The site on this target, an M67 family metallopeptidase from Helicobacter, mixes aromatic and aliphatic side chains with charges and stretches of loop. The chemical problem is to cover its greasy surface without stranding polar groups that must give up their water. Every structure and binding effect here is predicted by computation, and none is measured.

Target: MCLKLSTQHYQALLEHATKDSKLECCGYLLGYSQQNQNILNSIYPMRNAHSFPQTHFAFVPQEQLQVFHHCKSQNLQIIGIYHSHPSSPPIPSKEDLRFAYFEELSFLIISLQYGINLASYRISHNHTREERIEILGNSLR

Starting binder, a helical minibinder of 73 residues: MSEIEQAKRFYSEWLDEIEEAIENKGSETPEEISNRLDQMGISLYMFRKMTDGDPDAERLMRRFEELVERHRQ

Co-folded model of the target and the binder:
């Protein structure tokens, strides 16, 4: 199990997560899935529609239509979601575990608590497994 | 029409499209249909999370689950 992304994707994630660093950012990971590997082509930033965006996120329903039209037009798949934790570690919350329907999707968390820390998970039936993140081009550890 | 009511219509139409694809056995492979169901499932789950207990959102989720089961056989 692996999430593969470029240094350019990593920078785009950081730009979104730090744009309003006191609030959770969120979005879709778009790309391709091959043999338990999720290969990022692009991120699709989403507005955080939650009433408590400091510690929660939710997507705007109409913006989801735009994502799926975009995916269809570009021959892309939703391979995961991402969100940031402004003040907590990159560990799924109990609310995040409710994504258990989608075992093949990457659930990427960007923590800003003590510098920048990324972790990605595959979630099923209240079970989480951390997956490896590979950054292509320039290796970041 | 509110964003929530617009979203309910969007998901209903999306479910109609996938159901037709399953029933008509067109050019789509079973894997292609499974991918479409996975894509819808993510979005519908997020909608359900946002609406928390809305009976129409729960009906949409049950309809989705039935399509997944039908597709599996």
């Amino acid at each position: 199990m692996c999430l593969k992304l470029s240094t350019q994707h990593y920078q785009a994630l950081l730009e979104h997560a730090t744009k309003d660093s006191k609030l959770e950012c969120c979005g879709y990971l778009l790309g391709y899935s091959q043999q338990n590997q999720n290969i990022l082509n692009s991120i699709y930033p989403m507005r955080n529609a939650h009433s408590f965006p400091q510690t929660h996120f939710a997507f705007v329903p109409q913006e989801q239509l735009q994502v799926f039209h975009h995916c269809k037009s570009q021959n892309l798949q939703i391979i995961g979601i991402y969100h940031s934790h402004p003040s907590s570690p990159p560990i799924p919350s109990k609310e995040d575990l409710r994504f258990a329907y989608f075992e093949e999707l990457s659930f990427l968390i960007i923590s800003l608590q003590y510098g920048i820390n990324l972790a990605s998970y595959r979630i099923s039936h209240n079970h989480t497994r951390e997956e490896r993140i590979e950054i292509l081009g320039n290796s970041l550890r | 029409m509110s964003e929530i009511e617009q979203a309910k219509r969007f998901y209903s139409e999306w479910l109609d499209e996938i159901e037709e694809a399953i029933e008509n056995k067109g050019s789509e492979t079973p894997e292609e249909i499974s991918n479409r169901l996975d894509q819808m499932g993510i979005s519908l789950y997020m909608f359900r999370k946002m609406t928390d207990g809305d009976p129409d959102a729960e009906r949409l989720m049950r309809r989705f689950e039935e399509l997944v089961e039908r597709h599996r056989q």

Each candidate is made from the parent, the best design so far, and compared with it. The first parent has no reliably predicted position on the target.

## Candidate 1: E3D and N35S

With E3D in helix 1 and N35S in helix 2, the binder is predicted to bind about as before. Both changes shorten a polar side chain, and neither design docks convincingly, so there are no contacts to interpret. The parent stays.

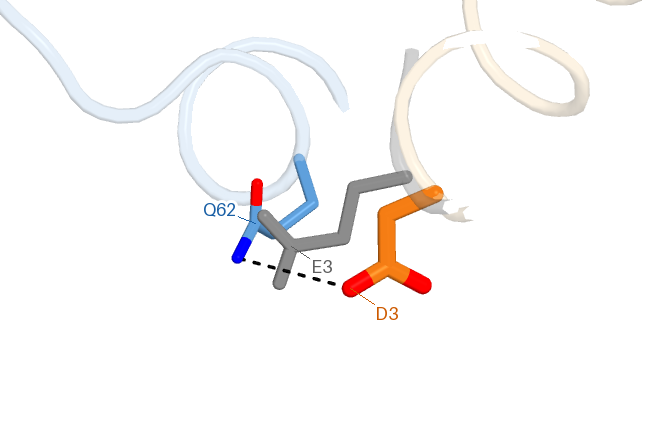
E3D near target Gln62, with the old binder laid onto the new pose and, as in all close-ups, the old side chain gray, the new one orange and target residues blue. These views use one predicted model apiece and draw its polar contacts as dashes; the description keeps to bonds found in a majority of the models.

## Candidate 2: W14F and Y45V

In the W14F, Y45V variant, predicted binding is about as strong as in the parent. Trimming these aromatics in helices 1 and 2 leaves the placement uncertain, which tells us little about either position. Neither change is kept.

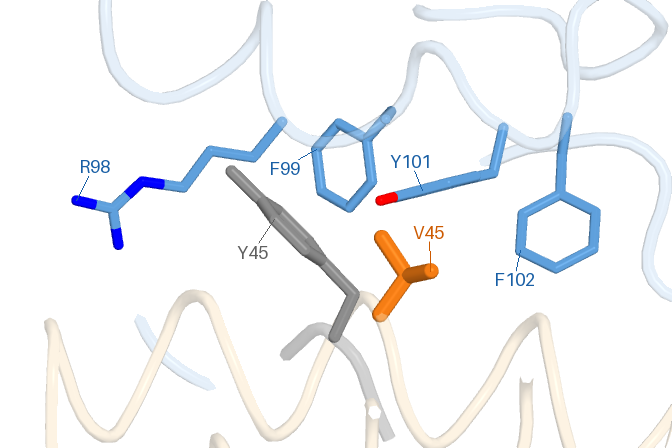
Y45V with target Arg98, Phe99, Tyr101 and Phe102.

## Candidate 3: N35R and L37M

Modeling suggests that the binder gains affinity with N35R and L37M, both in helix 2. The binder now settles into a pose, yet neither new side chain touches the target consistently, so contacts do not explain the gain. The pair is carried forward.

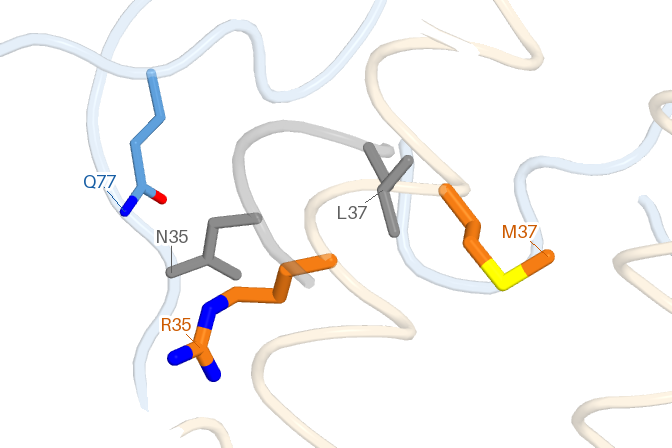
N35R and L37M with target Gln77.

## Candidate 4: E3I and E65V

Our calculations indicate that E3I and E65V together disfavor complex formation. In the parent, binder Glu3 rests against target Gln62, and binder Glu65, in helix 3, against target Tyr101. Swapping both acids for branched hydrocarbons leaves no dependable pose. These positions may prefer polar side chains, though either change could be responsible. We keep the parent.

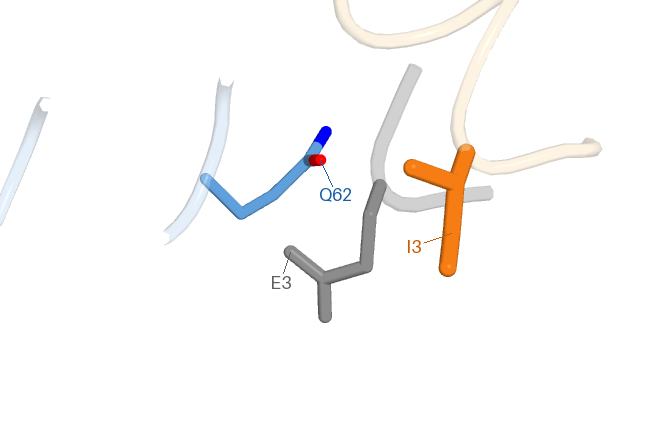
E3I with target Gln62.

## Candidate 5: M46H

Once M46H is made in helix 2, the binder is expected to bind more tightly. Histidine meets the same target residues as methionine: Phe57, Phe59 and Ile81. Its flat, less flexible side chain may fit these aromatics better and help seat the binder. Elsewhere, binder Tyr11 reaches target Phe68, and binder Arg35 hydrogen-bonds to target Ser33. This becomes the parent.

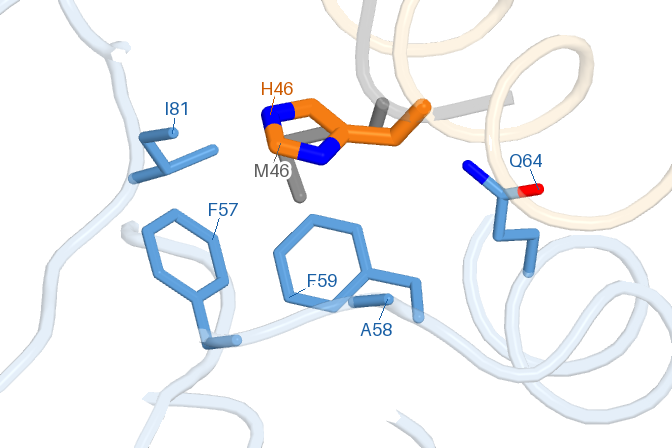
M46H among target Phe57, Ala58, Phe59, Gln64 and Ile81.

## Candidate 6: Y11A and R35D

In the Y11A, R35D variant, the computed interaction is far weaker than in the parent. Binder Arg35 had hydrogen-bonded to target Ser33, Asn38 and the backbone of Glu104, and formed a salt bridge with that glutamate. Aspartate would put acid beside acid, while alanine removes the binder ring that lay on target Phe68. Either could explain why the pose becomes uncertain, and both are dropped.

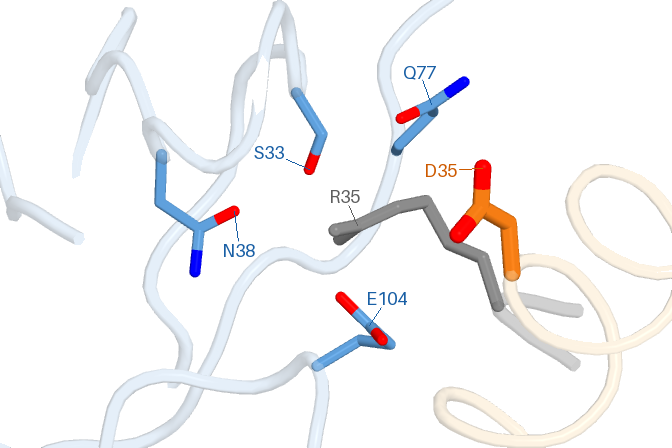
R35D with target Ser33, Asn38, Gln77 and Glu104, the variant laid onto the parent's pose.

## Candidate 7: E3Y

Modeling suggests a large loss of affinity upon E3Y. Tyrosine leans on target Gln62 just as glutamate did, and the hydrogen bond from binder Arg35 to target Asn38 disappears. That hardly accounts for so large a drop, though the added bulk or lost charge may matter. The parent stands.

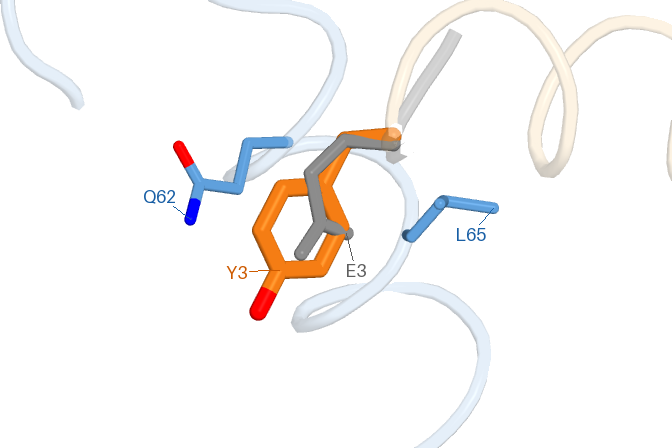
E3Y with target Gln62 and Leu65.

## Candidate 8: E3D and G41H

Our calculations indicate that E3D with G41H favors complex formation. Binder Asp3 keeps the contact with target Gln62. In helix 2, Gly41 only grazed target Phe102, whereas histidine lies against target Phe99 and Tyr101 and hydrogen-bonds to the Phe99 backbone. Binder Ser34 and Met37 also reach target Phe102, while a few contacts lapse, including binder Tyr11 with target Phe68. Filling the space above glycine is a plausible cause, but it is not tested alone. Both changes are kept.

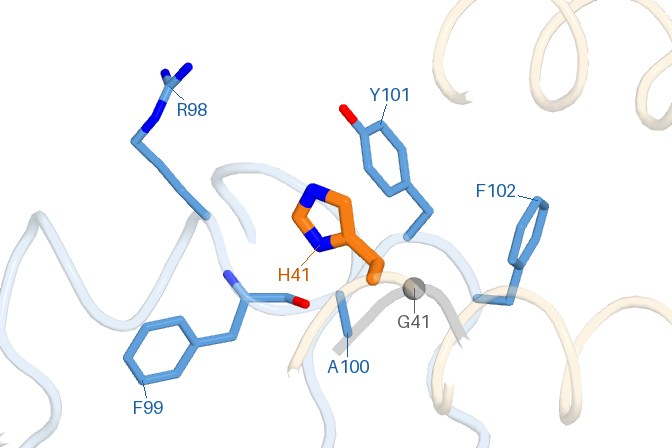
G41H with target Arg98, Phe99, Ala100, Tyr101 and Phe102.

## Candidate 9: E31R and H71F

With E31R and H71F in place, the binder is predicted to hold the target more tightly. Glu31, in binder helix 2, barely reached target Glu104, a like charge. Arginine makes a salt bridge there and hydrogen-bonds to target Asn36 and the Gln35 backbone, although it also approaches the positive target Arg122. In helix 3, phenylalanine takes over histidine's contact with target Phe102, offering a greasier ring. Binder Ile4 and Tyr11 pick up target Pro61 and Phe68, respectively. Either change may contribute, and both enter the parent.

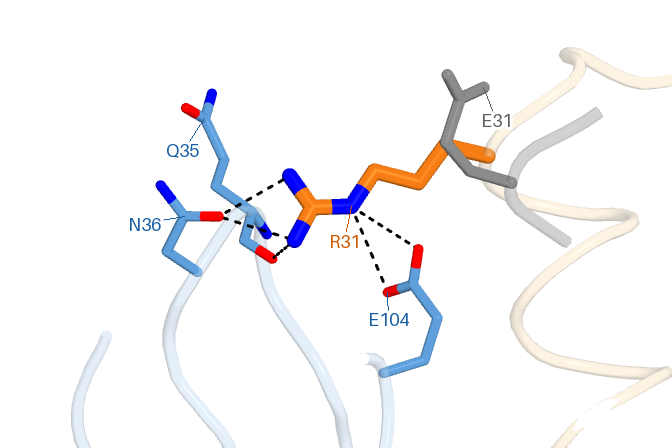
E31R with target Gln35, Asn36 and Glu104.

## Candidate 10: I42K and F47A

In the I42K, F47A variant, predicted binding is much weaker than in the parent. Ile42, midway along binder helix 2, had nestled among target Ile81, Phe99, Leu105 and Phe107, and binder Phe47 had covered target Pro61. The variant has no trustworthy pose. Burying a lysine charge is probably costly, but losing the ring may hurt too. The parent is retained.

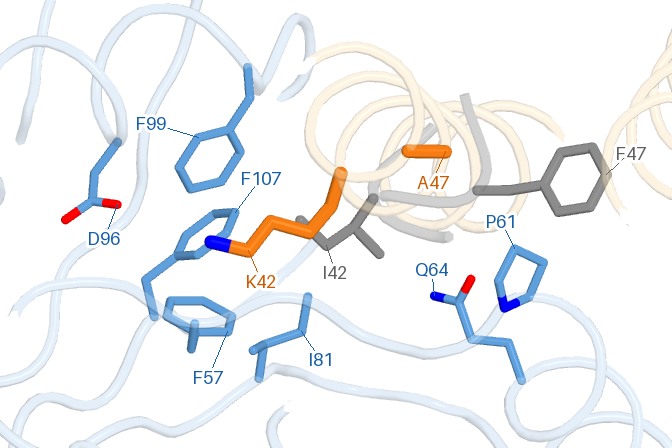
I42K and F47A with target Phe57, Pro61, Ile81, Phe99 and Phe107.

## Candidate 11: S34A and D38N

Modeling suggests that the binder loses much of its affinity with S34A and D38N in helix 2. Binder Asp38 had hydrogen-bonded along the target's loop backbone from Tyr101 through Glu104, whereas asparagine holds only Tyr101 and Phe102. A carboxylate accepts hydrogen bonds at both oxygens, so it plausibly suits a run of backbone NH groups better than an amide does. Alanine also forfeits the bond from binder Ser34 to target Glu104, so the blame cannot be assigned. Neither change survives.

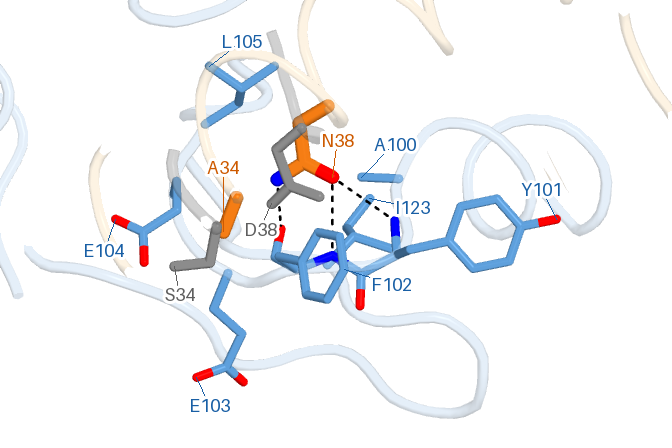
D38N and S34A with the target loop from Ala100 to Leu105, and Ile123.

## Candidate 12: I42E

Our calculations indicate that I42E strongly disfavors complex formation. Glutamate finds a hydrogen bond to target Tyr28 and still touches Ile81 and Leu105, but gives up Phe99 and Phe107. The new bond probably cannot repay the cost of stripping water from a charge in this hydrophobic pocket. The binder keeps Ile42.

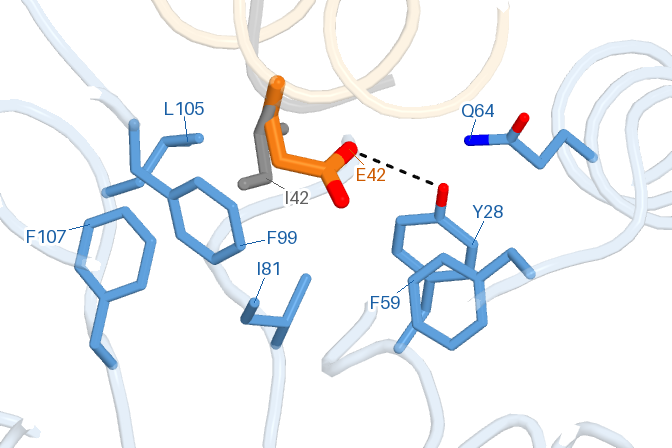
I42E with target Tyr28, Ile81, Phe99, Leu105 and Phe107.

## Candidate 13: Q39N

Once Q39N is made in helix 2, the binder is expected to bind far more loosely. Asparagine preserves glutamine's packing and backbone hydrogen bond with target Ile78, and adds Leu105, so local contacts do not explain the loss. Perhaps the shorter side chain pulls the binder out of position: binder Arg35 changes partners, and binder Ile4 and Tyr11 leave target Pro61 and Phe68. Gln39 stays.

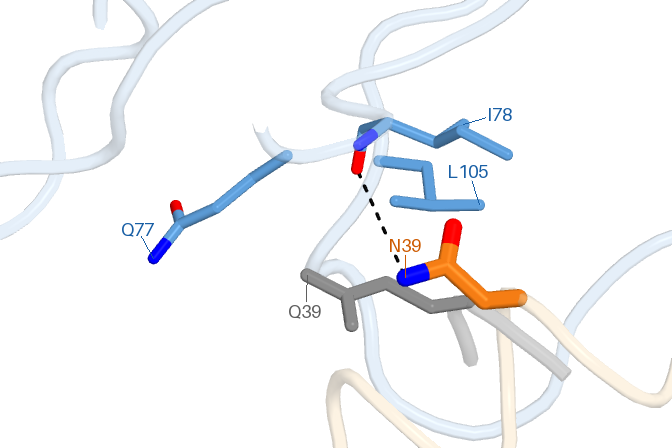
Q39N with target Gln77, Ile78 and Leu105.

## Candidate 14: Y45I

In the Y45I variant, the modeled interaction is weaker than in the parent. Binder Tyr45 had lain along target Arg98 and Phe99 and hydrogen-bonded to Glu95. Isoleucine retains the first two neighbors but loses Glu95 entirely, which suggests that tyrosine's reach and hydroxyl matter in this pose. The change is set aside.

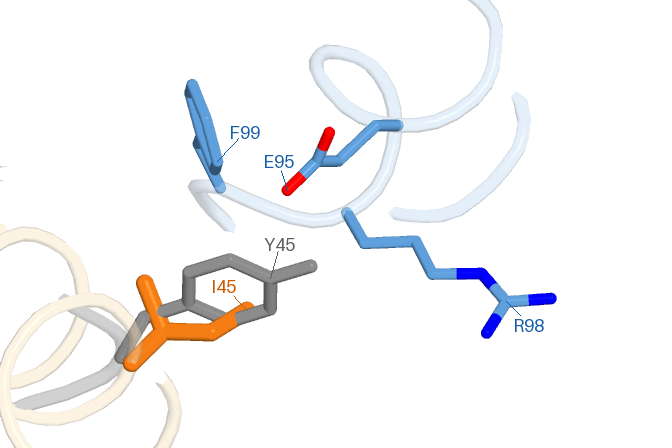
Y45I with target Glu95, Arg98 and Phe99.

## Candidate 15: I42V and R72M

Modeling suggests that the binder roughly retains its affinity with I42V and R72M. Valine touches the same target pocket residues as isoleucine. In helix 3, methionine settles on target Phe102, which arginine only brushed. The pocket seems to tolerate a smaller hydrophobe, although methionine could be masking a cost. With no clear gain, the parent stays.

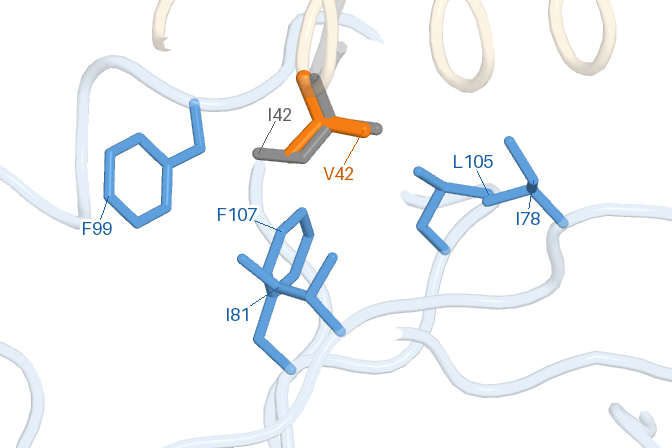
I42V with target Ile78, Ile81, Phe99, Leu105 and Phe107.

## Candidate 16: F10L and R31E

Our calculations indicate that F10L with R31E disfavors complex formation. Phe10, in binder helix 1, had spanned target Leu65 and Phe68, while leucine scarcely reaches Phe68. Returning binder position 31 to glutamate removes the salt bridge to target Glu104 and the hydrogen bonds to Gln35 and Asn36. Both losses plausibly count, and neither change is kept.

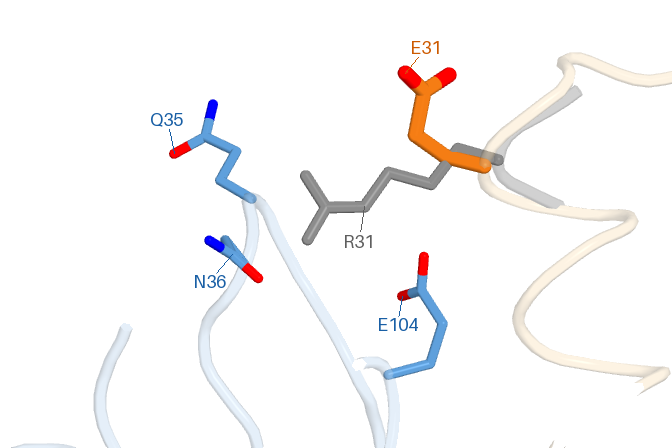
R31E with target Gln35, Asn36 and Glu104.

## The resulting design

The best design is candidate 9, which carries E3D, E31R, N35R, L37M, G41H, M46H and H71F. It is predicted to bind far better than the starting binder, with a confidently modeled interface.

Final binder: MSDIEQAKRFYSEWLDEIEEAIENKGSETPREISRRMDQMHISLYHFRKMTDGDPDAERLMRRFEELVERFRQ

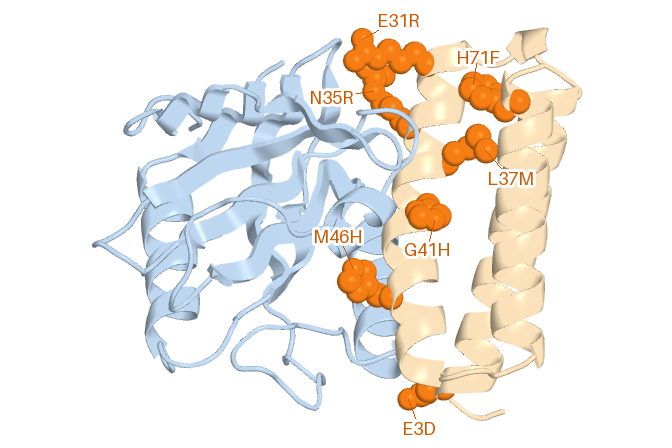
The final complex, with the target pale blue, the binder pale orange and side chains that differ from the start as orange spheres.

## What this target wants

The predictions favor a binder whose helix 2 carries most of the interface. Position 42 needs an aliphatic side chain for the target's Ile81, Phe99, Leu105 and Phe107 pocket. Single changes support histidine at 46 against target Phe57 and Phe59, glutamine at 39 reaching the target Ile78 backbone, and tyrosine at 45 reaching target Glu95.

Paired changes, which are less decisive, favor binder Asp38 and Ser34 against the target loop from Tyr101 to Glu104, His41 beside target Phe99, and arginines at 31 and 35 around target Glu104. On the flanks, they support binder Phe10 and Tyr11 on target Phe68, Phe47 on Pro61, and Phe71 on Phe102.

The models argue against a charge at binder position 42, acids at 31 or 35, and bulky hydrophobes at 3. They also warn against assuming that a conservative change is safe: Q39N keeps its local contacts and is still predicted to cost a great deal.